The binder, a 64-residue minibinder with two helices, covers a surface of NADH-quinone oxidoreductase subunit E from Actinomycetota. Part of that surface is helical, with exposed aliphatic and tyrosine side chains, and part is made of strands and a cysteine-bearing loop.

Target sequence: MTRQAPGTRAPADVLAAVPVEERLILPCLQRIQNSFGYVTDDSVDAVAGFLNVSRAEVIGVLTYYHDLRRTPPPAVAVAVCVAEACQAQGSRSLIHDIEVDFRIAVGEQSASAPIEFAKTYCLGNCALGPAVMVNGRLVGRCDIGRVRAAVAAAQEGIR

Starting binder sequence: SAVEALKRHIVEDMKYYRRRYRRYRREGGSMEERRELANLRHVLRPAARAFGLEREYRREVLGQ

Structure prediction before any mutation:
Amino acid sequence: MTRQAPGTRAPADVLAAVPVEERLILPCLQRIQNSFGYVTDDSVDAVAGFLNVSRAEVIGVLTYYHDLRRTPPPAVAVAVCVAEACQAQGSRSLIHDIEVDFRIAVGEQSASAPIEFAKTYCLGNCALGPAVMVNGRLVGRCDIGRVRAAVAAAQEGIR
Amino acid sequence: SAVEALKRHIVEDMKYYRRRYRRYRREGGSMEERRELANLRHVLRPAARAFGLEREYRREVLGQ
């Protein structure tokens, strides 16, 4: 039954730090994902026990929130802002260039892919648009060249 | 039933969004917090549609 060594950060330790007002299935799953990269089966069990809800209820919520992952994230995760202000700055054209250059579709999670391109939203950060995040690092005024450079840097940093 | 329980959890998530959004408006916050709120709103919309909770979404998330 034990899946982790003693003394490592476990799902229960992450959940214990959740403020009382955030002890709902979705916020707990988000904190789990932020800590581990995705929601493991052990995490589902831990959330269910912590909140005193069924495993099926946790999986139901997990299934309907597209940002939650049940599989490990890619080595390089690229999120392209598609908020209305970023679209006005050319994010749709950038998405096209990405799909041509990388030959990877933008918009869907892909299990075990080394590079994933996804769409995301923001609240008015797009004065420096189009904006892209690469492994959590924001890159503004992006064109295909900046995306390529940021991906290459992220790949080297993984080493 | 399992469907009714899930609907209740989705509505609770909408109210959680509302609490966070009202706090953000009142106290301000980082661009990261603003981005998280926008993404949460956009995640809640298809869940609301799937379960026929559009009225609750408009009330809790859009403030209508």
């Amino acid at each position: 039954m034990t899946r982790q060594a003693p003394g490592t950060r476990a799902p229960a330790d992450v959940l214990a730090a959740v403020p009382v007002e955030e002890r709902l299935i979705l916020p707990c799953l988000q904190r789990i994902q932020n800590s581990f990269g995705y929601v493991t089966d052990d995490s589902v069990d831990a959330v269910a026990g912590f909140l005193n809800v069924s495993r099926a209820e946790v999986i139901g919520v997990l299934t309907y929130y597209h940002d939650l992952r049940r599989t490990p994230p890619p080595a390089v995760a690229v999120a392209v802002c598609v908020a209305e202000a970023c679209q006005a700055q050319g994010s749709r054209s950038l998405i096209h260039d990405i799909e041509v250059d990388f030959r990877i579709a933008v918009g869907e999670q892909s299990a075990s892919a080394p590079i994933e391109f996804a769409k995301t939203y923001c609240l008015g950060n797009c004065a420096l648009g189009p904006a892209v995040m690469v492994n959590g690092r924001l890159v503004g005024r992006c064109d295909i060249g900046r995306v390529r450079a940021a991906v290459a840097a992220a790949q080297e940093g993984i080493r | 039933s399992a469907v009714e329980a899930l609907k209740r959890h989705i509505v609770e998530d909408m109210k959680y969004y509302r609490r966070r959004y009202r706090r953000y408006r009142r106290e301000g916050g980082s661009m990261e917090e603003r981005r998280e709120l926008a993404n949460l709103r956009h995640v809640l919309r298809p869940a609301a549609r799937a379960f026929g909770l559009e009225r609750e979404y408009r009330r809790e998330v859009l403030g209508q």

All structures are modelled, and every effect comes from comparing predicted interfaces, not from measurement. Mutations are in the binder, and names such as Tyr65 belong to the target unless marked otherwise. The starting design is the first lead.

## Round 1

The mutations are aspartate 13 to methionine, tyrosine 16 to methionine and arginine 35 to leucine. In helix 1, the aspartate touches Leu26 and hydrogen-bonds to Tyr65, while the tyrosine covers Glu22, Leu24 and Pro27. In helix 2, the arginine lies against Cys122 and Met133.

Once these are introduced, the binder is predicted to bind far more weakly, and it cannot be placed reliably. Losing both a hydrogen bond and a broad ring may be responsible.

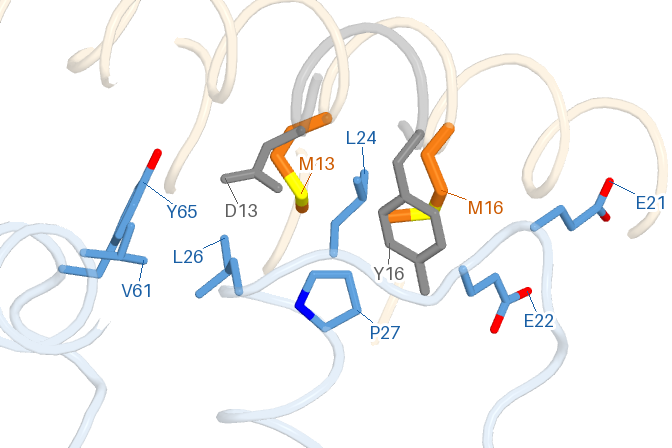
Tyrosine 16 and aspartate 13 to methionine near Leu24, Leu26 and Tyr65, with old side chains gray, new ones orange and target residues blue. Here and below, any dashes link polar atoms that lie close in one sampled model; some don't hold up in repeat predictions, and the text doesn't count them.

## Round 2

This round changes histidine 9 to glutamine, methionine 31 to arginine and valine 43 to lysine. The histidine touches Ile25 and hydrogen-bonds to Glu57, the methionine meets Asn125, and the valine meets Tyr65.

Think of the set as a large predicted downgrade to binding. No dependable pose emerges, so the contacts cannot single out a cause.

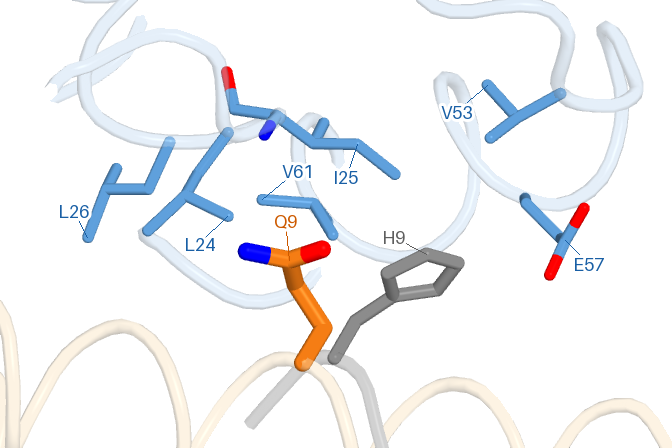
Histidine 9 to glutamine, near Ile25, Glu57 and Val61.

## Round 3

Helix 2 takes methionine 31 to asparagine, arginine 35 to lysine and leucine 37 to lysine. The methionine touches Asn125 and the arginine Cys122 and Met133, while the leucine has no steady partner.

Predicted binding after these mutations is much weaker, with the pose uncertain. Smaller polar side chains at 31 and 35 may cover this largely nonpolar patch poorly.

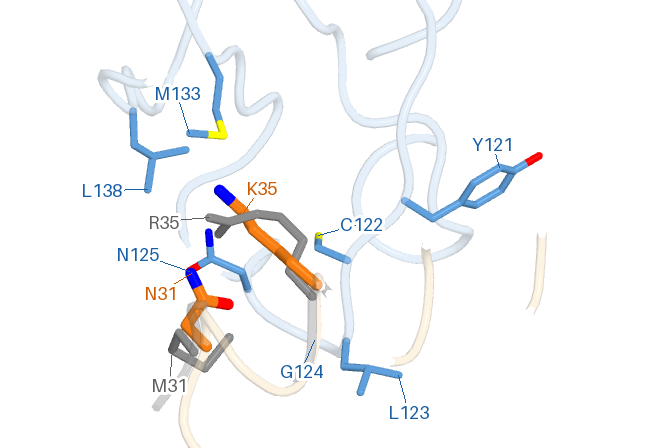
Arginine 35 to lysine and methionine 31 to asparagine, laid onto the lead's pose near Cys122, Asn125 and Met133.

## Round 4

The variant has leucine 6 to histidine, histidine 42 to glutamate, leucine 44 to methionine and phenylalanine 51 to arginine. Leucine 6 rests on Gly60, Val61 and Tyr64, and the others touch Tyr121, Tyr65 and Tyr64, respectively.

Applied to the current lead, the set disfavors binding in the model. Positions 42, 44 and 51 keep their partners, and the arginine adds a hydrogen bond to Tyr64. Histidine 6 reaches only Gly60, however, so reduced nonpolar cover of that helix is a plausible cost.

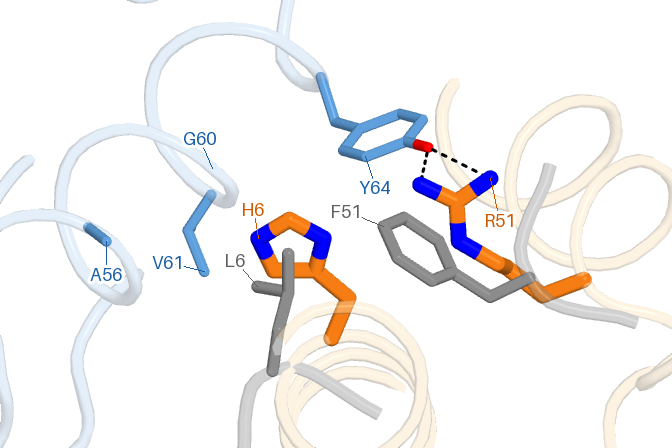
Leucine 6 to histidine and phenylalanine 51 to arginine, near Gly60, Val61 and Tyr64.

## Round 5

Next come glutamate 12 to glycine, aspartate 13 to glutamate and asparagine 39 to isoleucine. Glutamate 12 touches Leu24, the aspartate bonds to Tyr65, and the asparagine hydrogen-bonds to Thr120 and the Tyr121 backbone.

Given these mutations, the variant is expected to fall far short of the current lead in binding. Its placement is unresolved. Glycine can destabilize a helix, and isoleucine cannot make the asparagine's hydrogen bonds.

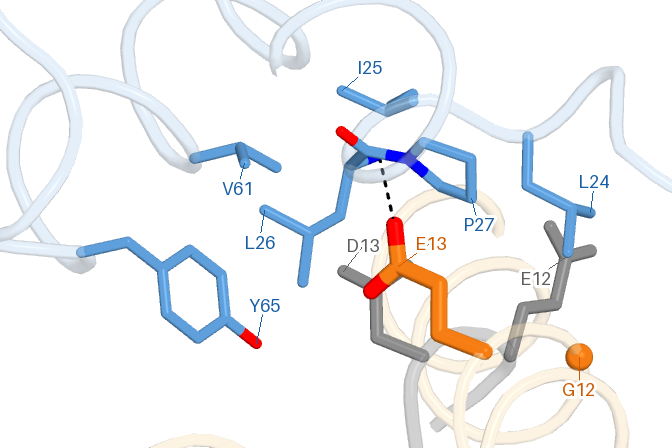
Aspartate 13 to glutamate and glutamate 12 to glycine, near Leu24, Leu26 and Tyr65.

## Round 6

The mutations are glutamate 12 to glutamine, aspartate 13 to histidine and histidine 42 to aspartate. The old residues touch Leu24, the Leu26 and Tyr65 pair, and Tyr121, respectively.

With these in place, the binder is predicted to be far weaker and finds no settled position. Histidine may be too bulky to reproduce the aspartate's bond to Tyr65.

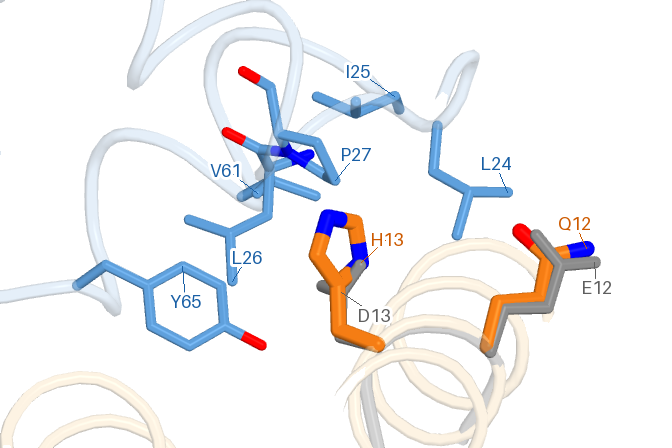
Aspartate 13 to histidine and glutamate 12 to glutamine, laid onto the lead's pose near Leu24, Leu26 and Tyr65.

## Round 7

This round combines histidine 9 to glutamine, glutamate 12 to glutamine and valine 43 to lysine. The histidine meets Ile25 and Glu57, the glutamate Leu24, and the valine Tyr65.

Think of this as a large downgrade to modelled binding, without a trustworthy pose. The histidine's bond to Glu57 may matter, but rounds 2 and 7 also share the lysine, so they cannot separate the two.

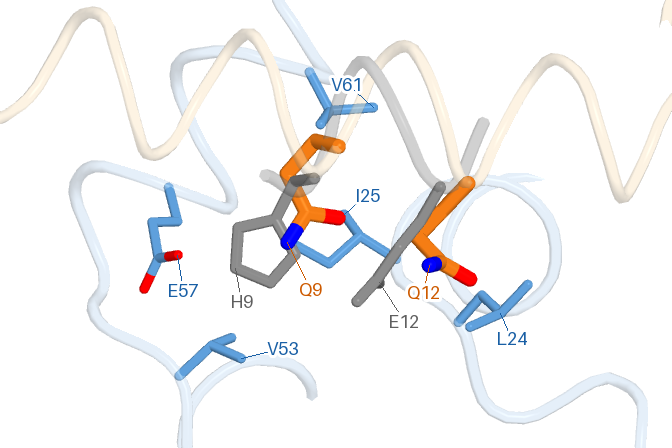
Histidine 9 and glutamate 12 to glutamine, near Leu24, Ile25 and Glu57.

## Round 8

Helix 2 takes asparagine 39 to valine, leucine 40 to isoleucine and alanine 50 to tryptophan. The asparagine bonds to Thr120 and Tyr121, the leucine grazes Leu26, and the alanine has no regular contact.

Binding after these mutations is computed to be weaker. Isoleucine reaches Leu26 and Gln30, tryptophan only brushes Tyr64, and valine touches Asp67. The asparagine's lost hydrogen bonds probably outweigh these gains.

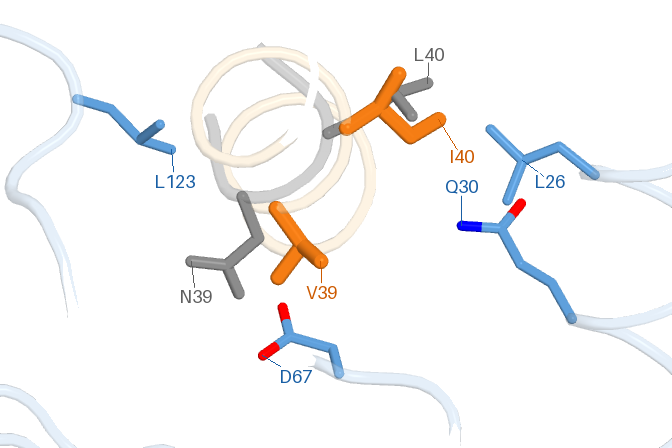
Asparagine 39 to valine and leucine 40 to isoleucine near Leu26, Gln30 and Asp67, with the old binder laid onto the new pose.

## Round 9

The variant has leucine 6 to phenylalanine, glutamate 12 to methionine, leucine 40 to valine and valine 43 to lysine. Leucine 6 covers Gly60, Val61 and Tyr64, the glutamate touches Leu24, leucine 40 skims Leu26, and the valine meets Tyr65.

Applied to the current lead, the set strongly favors predicted binding, and this variant becomes the lead. Phenylalanine lies on Gly60 and Tyr64, methionine on Leu24, and valine on Leu26. Lysine spans Tyr64 and Tyr65, with its backbone hydrogen-bonded to Tyr64. Elsewhere, binder Arg23 gains a salt bridge to Glu22, while binder Asn39 loses its Tyr121 bond.

Better matching of nonpolar surfaces is a likely reason, though no mutation is isolated. The same lysine appears in rounds 2 and 7, which shifts suspicion there toward the loss of binder His9.

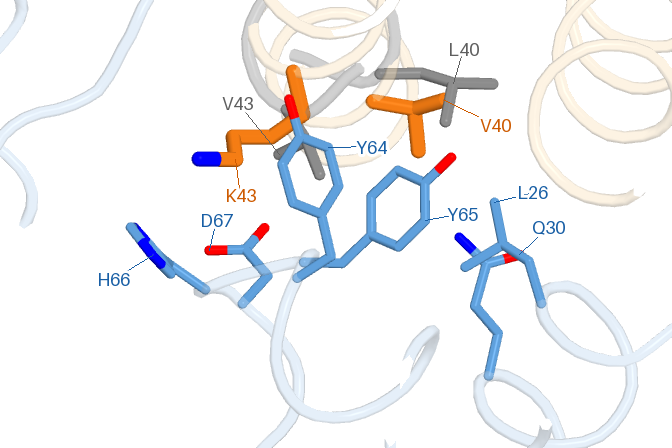
Valine 43 to lysine and leucine 40 to valine, near Leu26, Tyr64 and Tyr65.

## Round 10

The mutations are alanine 5 to methionine, aspartate 13 to glycine, arginine 34 to valine and alanine 47 to glutamate. Alanine 5 touches Glu57, the aspartate Leu26 and Tyr65, the arginine Leu123 and Gly124, and alanine 47 Tyr64.

Given these, the variant is expected to bind far less well than the current lead, and its pose is unreliable. Glycine removes the side-chain bond to Tyr65, and the alanine sites may lack room for longer residues.

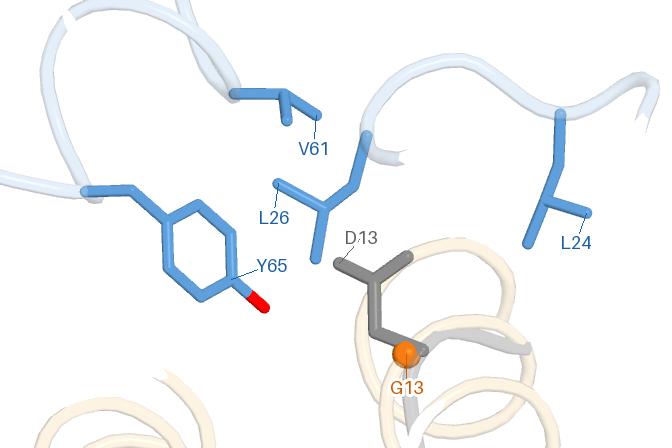
Aspartate 13 to glycine, laid onto the lead's pose near Leu26 and Tyr65.

## Round 11

This round changes alanine 5 to histidine, methionine 31 to glutamate and arginine 35 to phenylalanine. The alanine touches Glu57, and the methionine now rests on Met133 and Leu138. The arginine touches Ala79 and Met133 and hydrogen-bonds to Thr120.

Once these are introduced, the modelled binder becomes far weaker, with no clear placement. A charge against Met133 and Leu138 could be costly, as could crowding at Glu57.

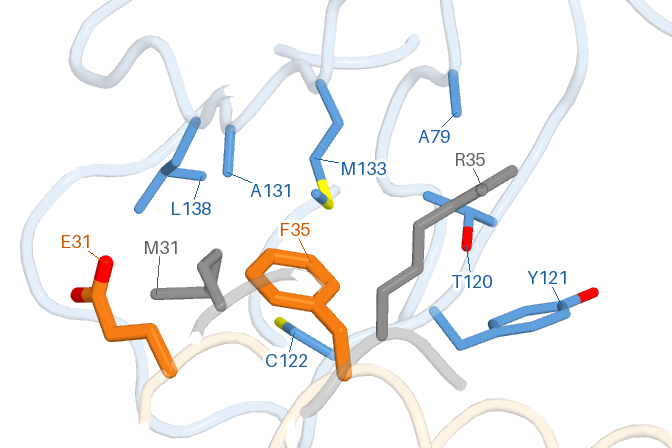
Arginine 35 to phenylalanine and methionine 31 to glutamate, near Thr120, Met133 and Leu138.

## Round 12

Helix 2 takes arginine 34 to glutamine, arginine 35 to phenylalanine and lysine 43 to arginine. Arginine 34 touches Leu123 and Gly124, arginine 35 meets Ala79, Thr120 and Met133, and the lysine spans Tyr64 and Tyr65.

Think of the set as a predicted upgrade to binding, carried forward as the lead. Glutamine keeps Leu123, and phenylalanine settles among Cys81, Thr120, Tyr121, Cys122 and Met133. Arginine 43 adds hydrogen bonds to His66 and the Tyr64 backbone.

The ring seems suited to this sulfur-rich patch, though the bonds from arginine 43 may contribute as much. Round 11's result therefore probably reflects its other mutations.

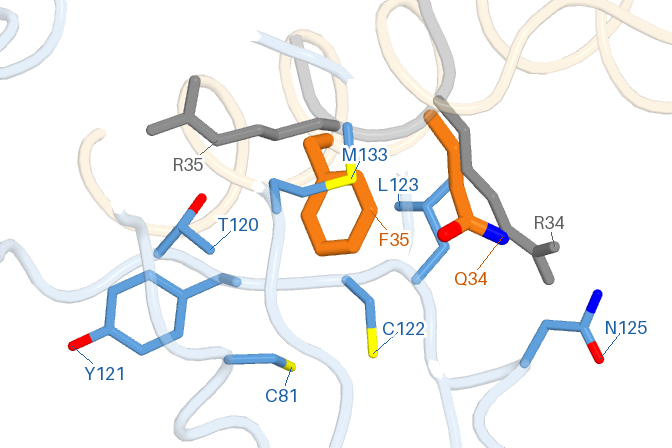
Arginine 35 to phenylalanine and arginine 34 to glutamine, near Cys81, Cys122, Leu123 and Met133.

## Round 13

Next come isoleucine 10 to valine, arginine 19 to serine and alanine 47 to arginine. The isoleucine and alanine both touch Tyr64, and arginine 19 hydrogen-bonds to the Glu21 backbone.

Predicted binding after these is much weaker, leaving the pose in doubt. Arginine may crowd Tyr64, and serine is probably too short to reach Glu21.

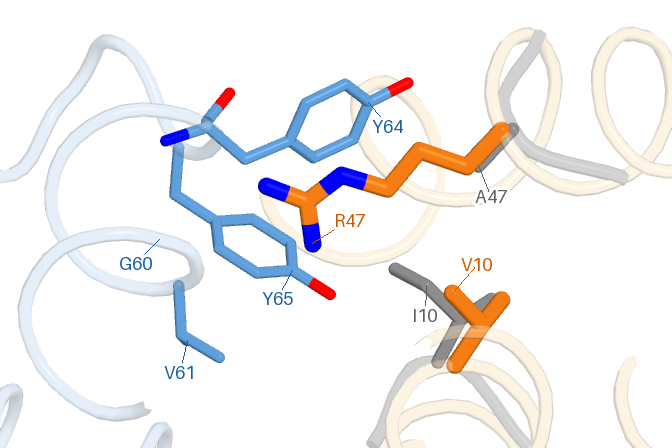
Alanine 47 to arginine and isoleucine 10 to valine, laid onto the lead's pose near Tyr64 and Tyr65.

## Round 14

The variant has tyrosine 16 to tryptophan, alanine 38 to methionine and arginine 43 to lysine. The tyrosine covers Glu22, Leu24, Leu26 and Pro27 and hydrogen-bonds to Gln30. The alanine sits against Tyr121, Cys122 and Leu123, and the arginine bonds to Tyr64 and His66.

Applied to the current lead, the set heavily disfavors computed binding and yields no firm pose. Lysine was tolerated in round 9, so extra bulk at 16 or 38 is the likelier problem.

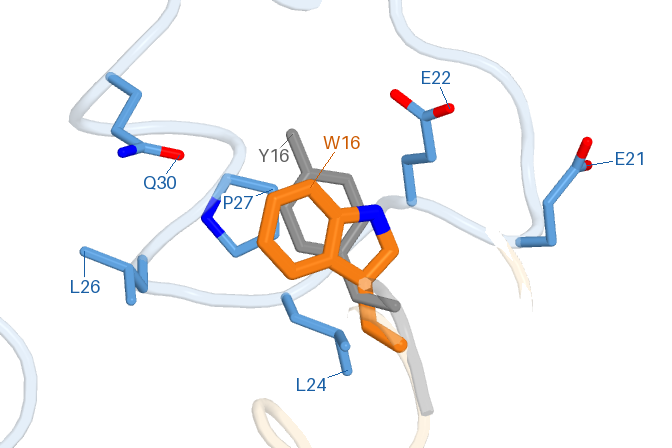
Tyrosine 16 to tryptophan, near Leu24, Pro27 and Gln30.

## Round 15

The mutations are tyrosine 24 to phenylalanine, glutamate 36 to aspartate, arginine 41 to glutamine and leucine 44 to valine. The tyrosine touches Leu123 and the glutamate Gln30, while the arginine and leucine only brush Leu123 and Tyr65, respectively.

Given these, the variant is expected to fall well short of the current lead in binding, with no credible placement. Such modest contacts do not explain so large a drop.

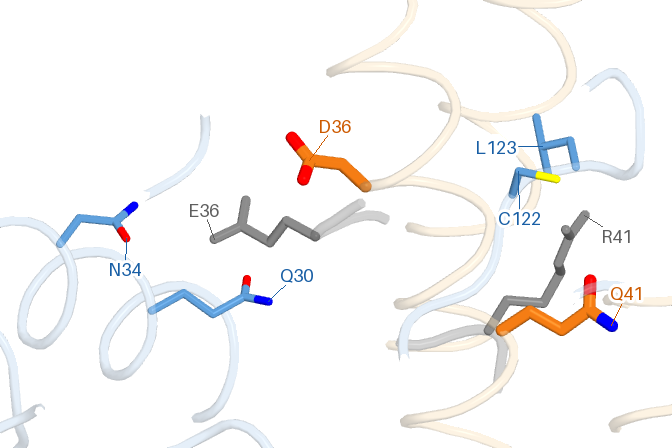
Glutamate 36 to aspartate and arginine 41 to glutamine, near Gln30 and Leu123.

## Round 16

Helix 1 takes methionine 12 to tryptophan, aspartate 13 to methionine, arginine 19 to tyrosine and arginine 23 to histidine. The methionine touches Leu24, the aspartate bonds to Tyr65, and the arginines engage Glu21 and Glu22, respectively.

With these introduced, the binder is predicted to be far weaker, and its position is undetermined. Giving up the Tyr65 bond and the positive charges facing the glutamates is a plausible cause.

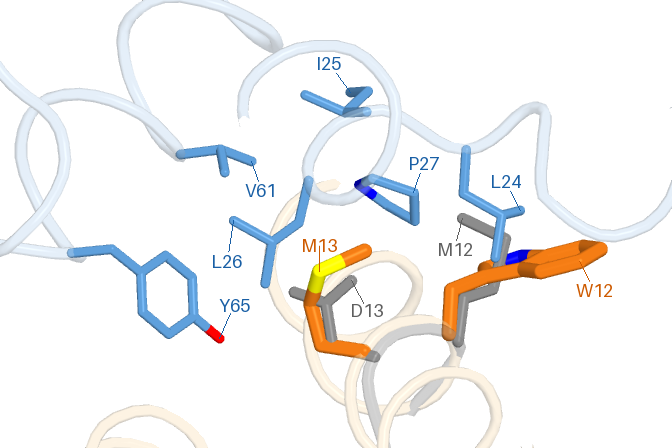
Aspartate 13 to methionine and methionine 12 to tryptophan, near Leu24, Leu26 and Tyr65.

## Round 17

This round changes tyrosine 16 to glutamine, tyrosine 24 to arginine, leucine 37 to arginine and arginine 43 to aspartate. Tyrosine 16 covers the Leu24 and Pro27 patch, tyrosine 24 touches Leu123, and the leucine grazes it. Arginine 43 engages Tyr64, Tyr65 and His66.

Think of these as a large downgrade to expected binding, with no convincing pose. Glutamine lacks the ring's flat surface, and aspartate probably lacks the reach needed at 43.

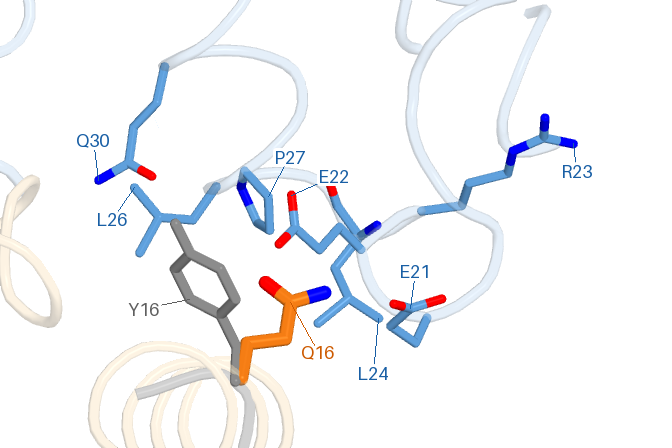
Tyrosine 16 to glutamine, laid onto the lead's pose near Leu24, Pro27 and Gln30.

## Round 18

The variant has isoleucine 10 to phenylalanine, tyrosine 21 to valine, glutamine 34 to leucine and histidine 42 to phenylalanine. The isoleucine touches Tyr64, the tyrosine and glutamine touch Leu123, and the histidine hydrogen-bonds to Tyr121.

Binding after these is predicted to be weaker. Phenylalanine 42 touches Tyr121 without the bond, and valine scarcely reaches Leu123. Phenylalanine 10 and leucine 34 keep their partners, but binder Phe6 loses Tyr64, possibly displaced by the new neighboring ring.

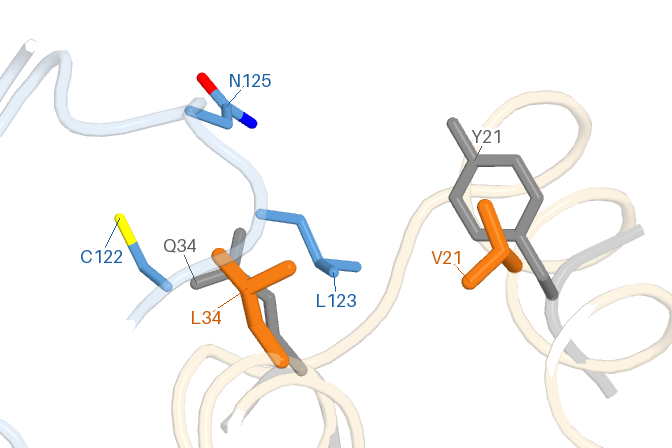
Glutamine 34 to leucine and tyrosine 21 to valine, near Cys122, Leu123 and Asn125.

## The resulting design

The best design is the round 12 variant, which also carries the round 9 changes at 6, 12 and 40. It is predicted to bind far better than the start, through a confidently modelled interface.

Final binder sequence: SAVEAFKRHIVMDMKYYRRRYRRYRREGGSMEEQFELANVRHRLRPAARAFGLEREYRREVLGQ

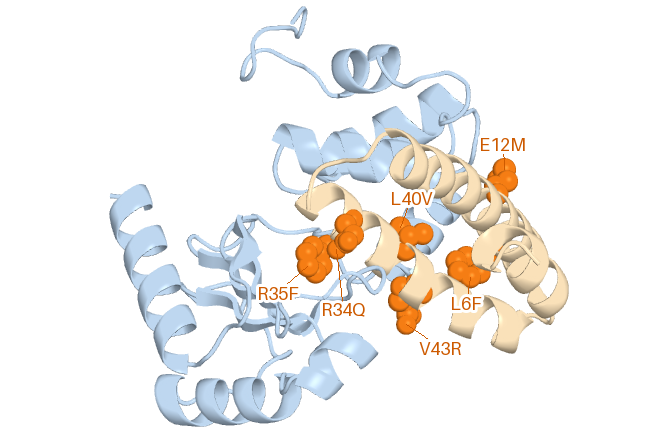
The final complex, with the target pale blue, the binder pale orange and side chains that differ from the start as orange spheres.

## What the target favors

Because mutations always come in groups, these preferences are inferences. On binder helix 1, the predictions favor phenylalanine at 6 over Gly60 and Tyr64, methionine at 12 on Leu24, and tyrosine at 16 across Leu24 to Gln30. They also favor keeping histidine 9 for Glu57, aspartate 13 for Tyr65, and arginines 19 and 23 beside Glu21 and Glu22. Every variant that replaces binder His9, Asp13 or Tyr16 fares far worse.

On helix 2, they favor methionine at 31 by Leu138, phenylalanine at 35 against Cys81, Cys122 and Met133, and valine at 40 on Leu26. Hydrogen-bonding side chains suit 39 and 42, facing Thr120 and Tyr121, and a long basic one, preferably arginine, suits 43 along Tyr64 to His66.

The predictions argue against enlarging the binder's alanines at 5, 38 and 47, making position 31 polar, or trading the hydrogen bonds at 13, 39 and 42 for nonpolar contact alone.